Substitutions in an antibody Fv against a probable Fe(2+)-trafficking protein

The target was a probable Fe(2+)-trafficking protein from Betaproteobacteria: MGKMINCIKLGVESEGLDFPPVPGELGQKILDNVSKEAWQAWLKQQTMIINENRLNLSEEAARKYLRQQMEYYFFAGK

The starting Fv, with heavy (HC) and light (LC) chains each numbered sequentially, was: VH: EVQLVESGGGLVQPGGSLRLSCAASEFTLSSYDMSWVRQAPGKGLEWVSVIGKRDWTYYADSVKGRFTISRDSSKNTLYLQMNSLRAEDTAVYYCARGNTDMYLDYWGQGTLVTVSS VL: DIQMTQPPSPLFASVGDRVTITCRASQSVDDYLAWYQQKPGKAPKLLIYKASTLQSGVPSRFSGSGSETEFTLTISSLQPDDFATYYCQQGFTLPATFGQGTKVEIK

Co-folded model of the target and the binder:
């Protein structure tokens, strides 16, 4: 069970993730600031982005694009 | 010099328990992701568990539910509580220091755990 | 889990040889790849992290390359101290996983 955190996306205290979902300092930032609920919402948004842009995840450019979209989704203007 | 010193290994019967300790010096243990890695005699390396500097934990499937990683910041010491030990848990257990990229820059010399009837 | 595959041991080489050890991941690990050296009775020692960054104190004859799924550790001129087992390890996803090791032995 994840500890309670102040979710930057939802604006309320909510249950955080059990462990970092991506490596590096970005993973730590997500662990500190993004709830399980908000992370699940991003996964749905990510699927939509992949489908709408017809991304091929075997390509490095597509993976970099998704990383940028994730950072924007959680941390733009913050 | 960064040092990690493991202790608590020994001979134990199947179903038994042991607690391993890893004393850290020259750095603050709670500022790093800390891991246990084991190596069965004559075999390769197997990652066992990690405790992140933000107190999250993760376990290899082979030990989940049986092993518990923890630390005591006041003693600068990492622990591995091993319960319901099996013969396949026989290995040298290393304590290792990591960062958010999960590479292990300092290792202890290991402590041997032997699980045998 | 991401599986890491290394060539079977042993790899026979002579002092002065250029030695190349490969490591293949079952899926992309970007550049979250480390290399370790281990000698009998000793703990592993970190050589390379982030695929190509040399750990402090490691001789410059060691280098790493590759990304995504294919990685290489190169020893430009093998020295007597370099006869050891080498492990690759991915840190991209939990759980972290190691290759089975490649032992470099004297020819």
């Amino acid at each position: 069970m994840g500890k309670m955190i102040n979710c930057i996306k939802l604006g309320v205290e909510s249950e955080g993730l059990d462990f970092p979902p991506v490596p590096g300092e970005l993973g730590q930032k997500i662990l500190d600031n993004v709830s399980k609920e908000a992370w699940q919402a991003w996964l749905k948004q990510q699927t939509m982005i992949i489908n709408e842009n017809r991304l091929n995840l075997s390509e490095e450019a597509a993976r970099k694009y998704l990383r940028q979209q994730m950072e924007y989704y959680f941390f733009a203007g913050k | 010099e960064v040092q990690l010193v493991e202790s608590g290994g020994g001979l134990v019967q199947p179903g038994g328990s042991l607690r391993l300790s890893c004393a850290a010096s020259e750095f603050t243990l709670s500022s790093y992701d800390m891991s246990w890695v084991r190596q069965a005699p004559g075999k390769g390396l197997e990652w066992v568990s990690v405790i992140g500097k933000r107190d999250w934990t993760y376990y290899a499937d082979s030990v989940k539910g049986r092993f518990t990683i923890s630390r005591d910041s006041s003693k600068n010491t990492l622990y591995l509580q091993m319960n319901s030990l099996r013969a396949e848990d026989t290995a040298v257990y290393y304590c290792a220091r990591g960062n958010t990229d999960m590479y292990l820059d300092y290792w202890g010399q290991g402590t041997l755990v032997t699980v045998s009837s | 889990d991401i599986q890491m595959t290394q060539p079977p041991s042993p790899l026979f080489a002579s002092v002065g040889d250029r030695v190349t050890i490969t490591c293949r991941a079952s899926q992309s690990v970007d550049d979250y790849l480390a290399w370790y050296q281990q000698k009998p009775g000793k703990a592993p020692k970190l050589l390379i992290y982030k695929a190509s960054t040399l750990q402090s104190g490691v001789p410059s004859r060691f280098s790493g390359s590759g990304s995504e799924t294919e990685f290489t550790l190169t020893i430009s001129s093998l020295q007597p101290d370099d006869f050891a087992t080498y492990y690759c390890q991915q840190g991209f996803t939990l759980p972290a996983t190691f290759g089975q090791g490649t032992k470099v032995e004297i020819k």

All structures and binding changes were computed predictions, not laboratory measurements.

1. The first mutant combined HC W56I/T100S with LC Y32F. HC W56 had rested against target F19, P20 and L31, HC T100 against target G24 and Q28, and LC Y32 against target P23. Predicted binding was far worse, with no reliable pose. Losing the broad tryptophan ring was a plausible cause, though not an isolated one.

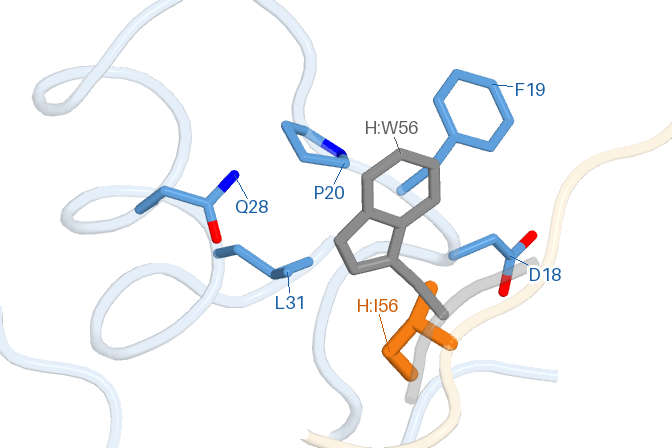
HC W56I, overlaid on the earlier pose, near target D18, F19, P20, Q28 and L31 (old side chain gray, new orange, target blue). Throughout, dashed lines are the polar contacts of just the one model drawn; some don't hold up in repeat predictions, and the text doesn't count them.

2. HC L29V/K53N came with LC L94F. HC L29 had no stable contact, HC K53 grazed target E25 and Q28, and LC L94 met target F19. The ranking hardly moved, and the starting design was retained. LC F94 also reached target P20 while HC N53 only brushed target Q28, changes that may have been minor or offsetting.

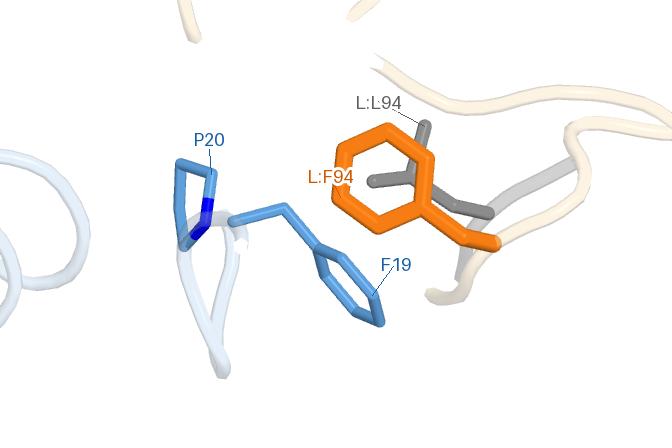
LC L94F beside target F19 and P20.

3. LC Y32R alone replaced the ring lying against target P23. The mutant ranked lower and was dropped. Arginine still touched the proline, but HC R54 lost its packing with target L31. An aromatic face probably suited the proline ring better than a flexible, charged chain.

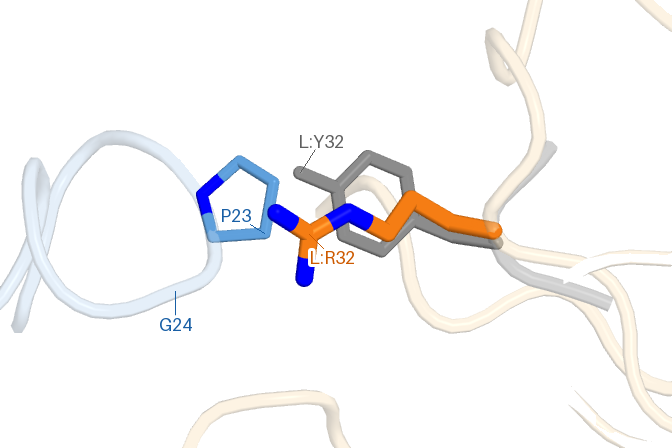
LC Y32R beside target P23 and G24.

4. HC M102R was joined to LC Y32W/L94F. The methionine had no lasting contact, whereas LC Y32 and L94 touched target P23 and F19, respectively. The modelled interface improved, making this the running best. HC R102 hydrogen-bonded to the backbone of target P20 and V22 and lay against P23, and both new LC rings kept their predecessors' partners. LC S28 gained contact with target R63, while HC R54 lost a hydrogen bond to target Q28 and packing with D32. Arginine likely helped by donating hydrogen bonds to exposed carbonyls of the proline-rich loop.

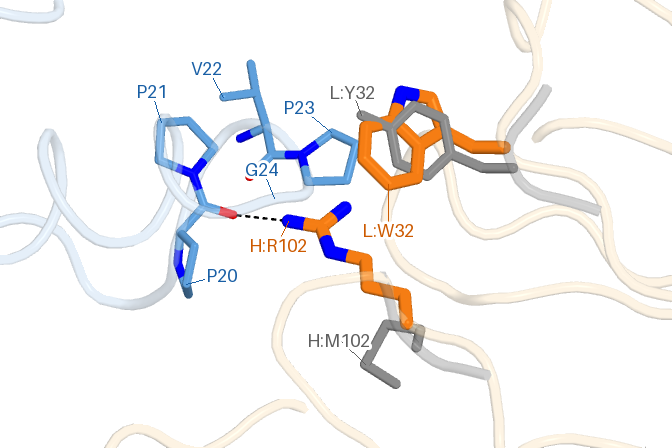
HC M102R and LC Y32W along target P20 to G24.

5. HC R54Q/Y58N/R102K altered, in order, a salt bridge to target D32, a contact with target F19 and the bonds to the loop backbone. A large predicted loss ruled it out. HC Q54 hydrogen-bonded to target D32 and HC N58 still met F19, but HC K102 merely grazed target P23. Lysine apparently could not reproduce arginine's spread of donors, although the lost bridge and ring may also have mattered.

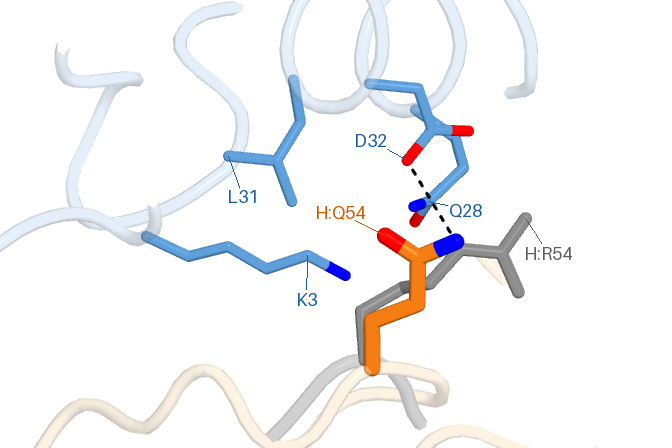
HC R54Q with target K3, Q28, L31 and D32.

6. HC R102M reverted only the arginine that held target P20, V22 and P23. This mutant was predicted to bind worse, so arginine stayed. Methionine again found no steady partner. The single substitution isolated the arginine's contribution, most likely its backbone hydrogen bonds, which a methionine side chain cannot donate.

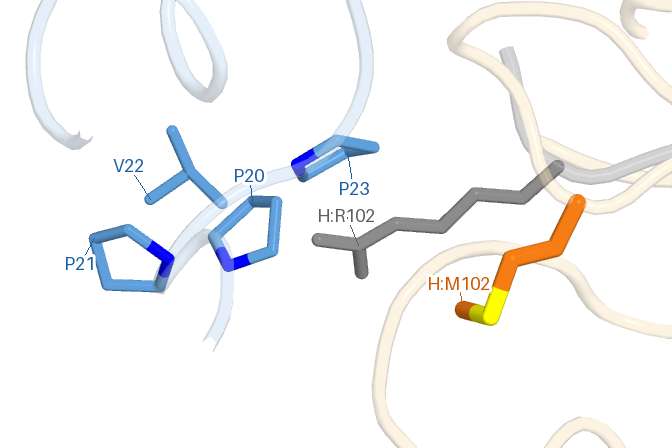
HC R102M beside target P20 to P23.

7. HC T100R accompanied LC S28N/F92M. HC T100 had hydrogen-bonded to target E25 and, backbone to backbone, to G24; LC S28 had bonded to target R63, and LC F92 had covered target P23. The ranking was essentially level, and the running best stood. HC R100 kept the backbone bond and formed a salt bridge with target E25, but LC N28 lacked the hydrogen bond and LC M92 scarcely reached the proline. Gains and losses may have cancelled.

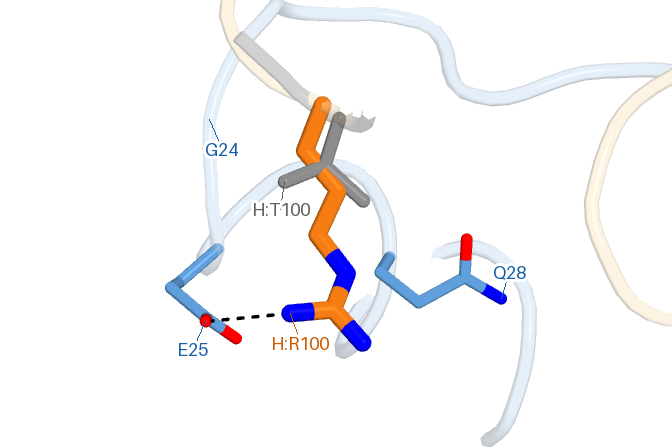
HC T100R with target G24, E25 and Q28.

8. HC D101Q was paired with LC G91E/F94S. HC D101 and LC G91 had skimmed target G24 and P23, respectively, and LC F94 had leaned on target F19. The mutant ranked far lower, gave no trustworthy pose and was discarded. Removing a ring and adding a charge near the nonpolar loop were both possible causes.

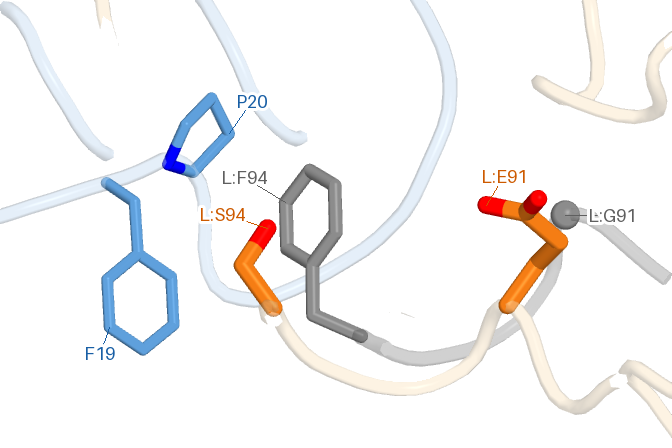
LC G91E/F94S with target F19 and P20.

9. HC R54H/T100Y and LC S28T changed the partners of target Q28 and D32, of G24 and E25, and of R63, respectively. Predicted binding stayed about the same, and nothing was carried forward. HC H54 traded the salt bridge for a backbone hydrogen bond with target K3, HC Y100 kept the threonine's hydrogen bonds, and LC T28 made only glancing contact. HC position 100 seemed tolerant, perhaps because its bond to target G24 needed no particular side chain.

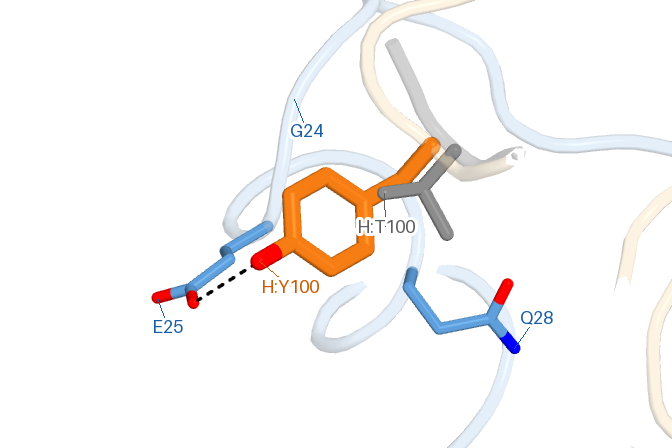
HC T100Y with target G24, E25 and Q28.

10. HC K53Y/Y58L/R102G replaced a lysine grazing target Q28, a tyrosine on target F19 and the loop-binding arginine. The predicted loss was large, leaving the running best in place. No dependable pose emerged. Removing the arginine probably contributed, but the other substitutions could have added to the damage.

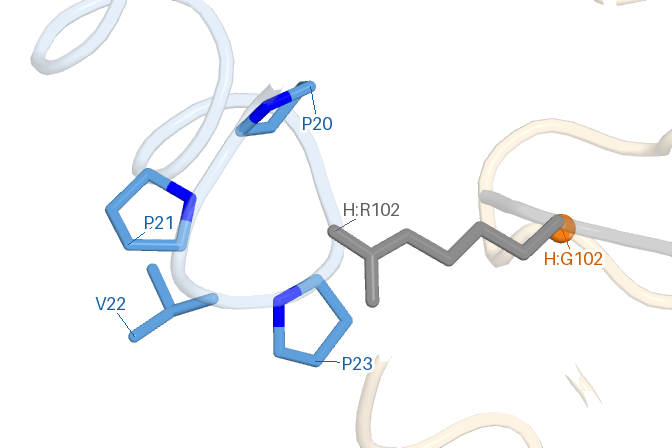
HC R102G beside target P20 to P23.

11. HC R102L came with LC S28E/W32I. HC R102 and LC W32 had both touched target P23, and LC S28 had bonded to target R63. Predicted to bind far worse, the mutant was set aside. It could not be placed with confidence, plausibly because aliphatic side chains offered the loop neither hydrogen bonds nor an aromatic face.

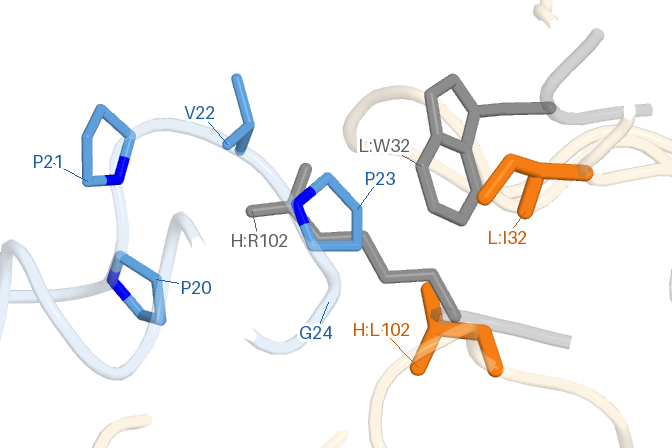
HC R102L and LC W32I along target P20 to G24.

12. HC K53N alone shortened a side chain that had only brushed target Q28. A predicted gain made this the running best. HC N53 hydrogen-bonded to that glutamine, although LC S28 lost its packing with target R63. The short amide seemed better placed than lysine. In mutant 2 the same substitution had formed no such bond, so its value may have depended on the surrounding sequence.

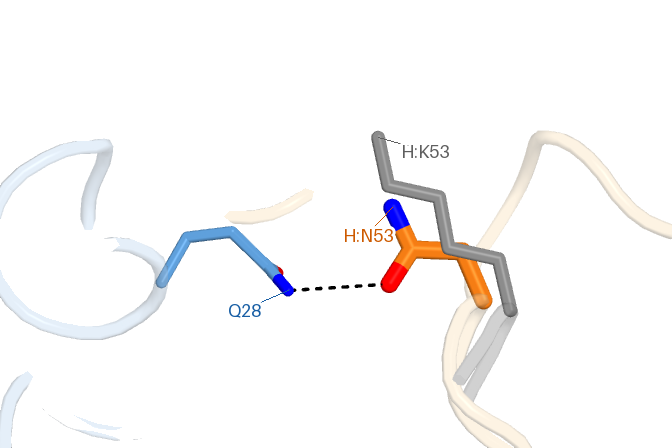
HC K53N beside target Q28.

13. In HC Y58Q/T100L/D101Y, the old tyrosine had met target F19, the threonine target G24 and Q28, and the aspartate, faintly, G24. The modelled interface deteriorated, and the mutant was not kept. HC L100 and Y101 both added contacts with target E25, and HC Q58 still touched F19, but HC W56 lost target L31. Poorer aromatic packing may have outweighed the additions.

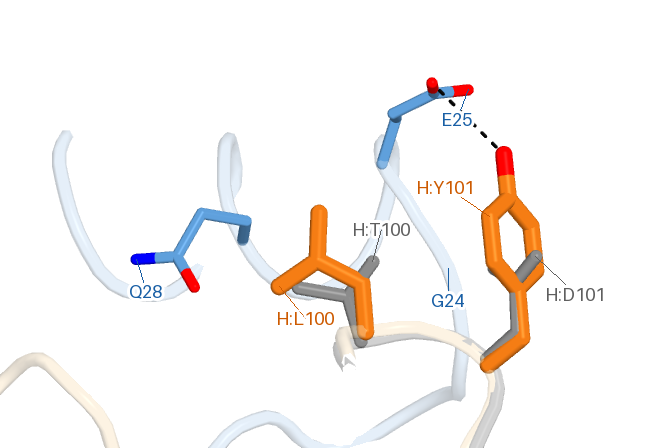
HC T100L/D101Y with target G24, E25 and Q28.

14. HC R54G/Y58F/R102M changed the arginine bridging to target D32, the tyrosine on target F19 and the arginine on the loop backbone. It ranked far below the running best and was rejected. With no credible pose, contacts could not be assigned. The drop exceeded that of HC R102M alone, suggesting a further cost from losing the HC R54 side chain or the tyrosine hydroxyl.

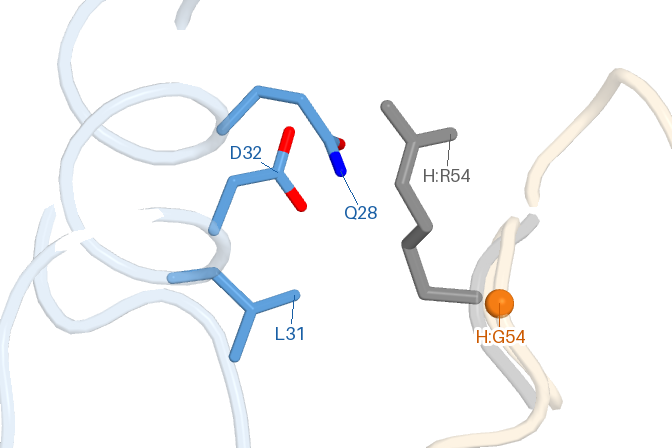
HC R54G, overlaid on the earlier pose, with target Q28, L31 and D32.

15. HC T100I was combined with LC S28H/T53N. HC T100 had lain against target G24 and Q28, LC S28 now only grazed target R63, and LC T53 had no regular partner. The mutant ranked higher and became the running best. HC I100 kept the backbone bond and extended its packing to target E25, while LC H28 pressed against target R63 and hydrogen-bonded to it. Either could have explained the gain; LC N53 made no steady contact.

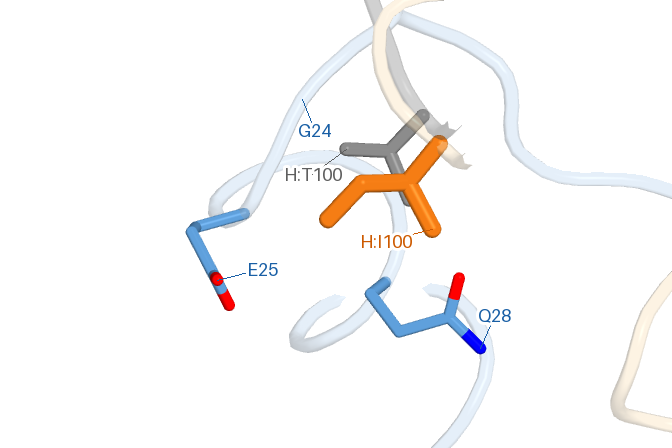
HC T100I with target G24, E25 and Q28.

16. HC R54I/W56Y/I100T altered the residues touching target L31 and D32; F19, P20 and L31; and G24, E25 and Q28, respectively. The modelled interface deteriorated sharply, and the running best held. HC I54 met target K3, L31 and D32 without a salt bridge, HC Y56 kept the tryptophan's partners, and HC T100 lost target E25. The bond from HC N53 to target Q28 also vanished. The missing polar contacts were a likely cause, though no substitution could be singled out.

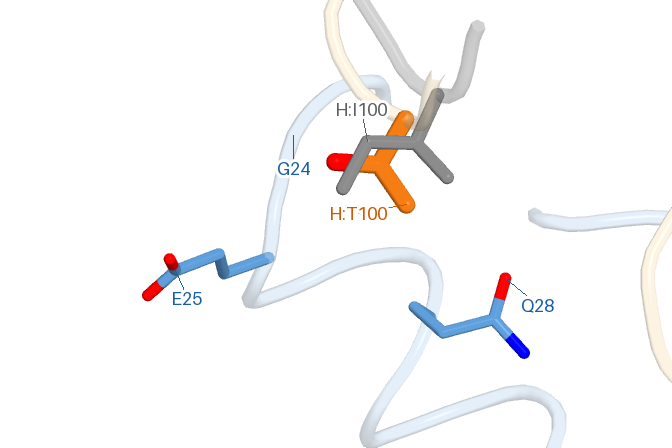
HC I100T with target G24, E25 and Q28.

17. LC H28Y/W32K/G91F replaced the histidine on target R63, the tryptophan on target P23 and a glycine skimming that proline. Predicted binding was worse. LC Y28 preserved the histidine's contacts, LC K32 still met the proline, and LC F91 hardly reached it. However, LC F92 lost its packing on target P23, LC D30 its bridge to target R63, and HC N53 its bond to target Q28. As in mutant 3, a cation seemed a poor replacement for the ring, though added bulk at LC position 91 may also have interfered.

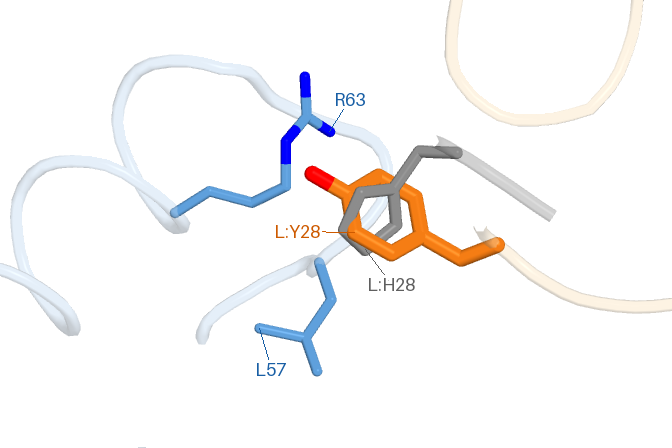
LC H28Y with target L57 and R63.

The best design overall was mutant 15, which carried HC K53N/T100I/M102R and LC S28H/Y32W/T53N/L94F. It had a confidently modelled interface and was predicted to bind far better than the start.

Its sequence was: VH: EVQLVESGGGLVQPGGSLRLSCAASEFTLSSYDMSWVRQAPGKGLEWVSVIGNRDWTYYADSVKGRFTISRDSSKNTLYLQMNSLRAEDTAVYYCARGNIDRYLDYWGQGTLVTVSS VL: DIQMTQPPSPLFASVGDRVTITCRASQHVDDWLAWYQQKPGKAPKLLIYKASNLQSGVPSRFSGSGSETEFTLTISSLQPDDFATYYCQQGFTFPATFGQGTKVEIK

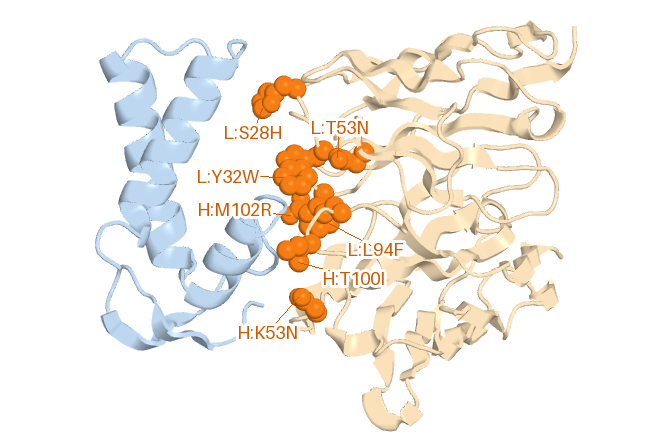
The final complex, with the target pale blue, the binder pale orange and side chains differing from the start as orange spheres.

The predictions favored a binder that gripped the target's proline-rich loop by both backbone and side chains. Arginine at HC 102 supplied the backbone hydrogen bonds, aromatic rings at LC 32 and 92 covered target P23, and rings at HC 56, HC 58 and LC 94 gathered around target F19. Beside this core, the preferred residues were asparagine at HC 53 for target Q28, arginine at HC 54 for target D32 (histidine was tolerated in one combination), and isoleucine at the more permissive HC 100, whose backbone bonded to target G24. LC H28, D30 and E68 gave target R63 a hydrogen bond and salt bridges. The predictions disfavored every mutant that replaced HC R102 or put a nonaromatic residue at LC 32 or HC 58, although most of those substitutions were tested only in combination.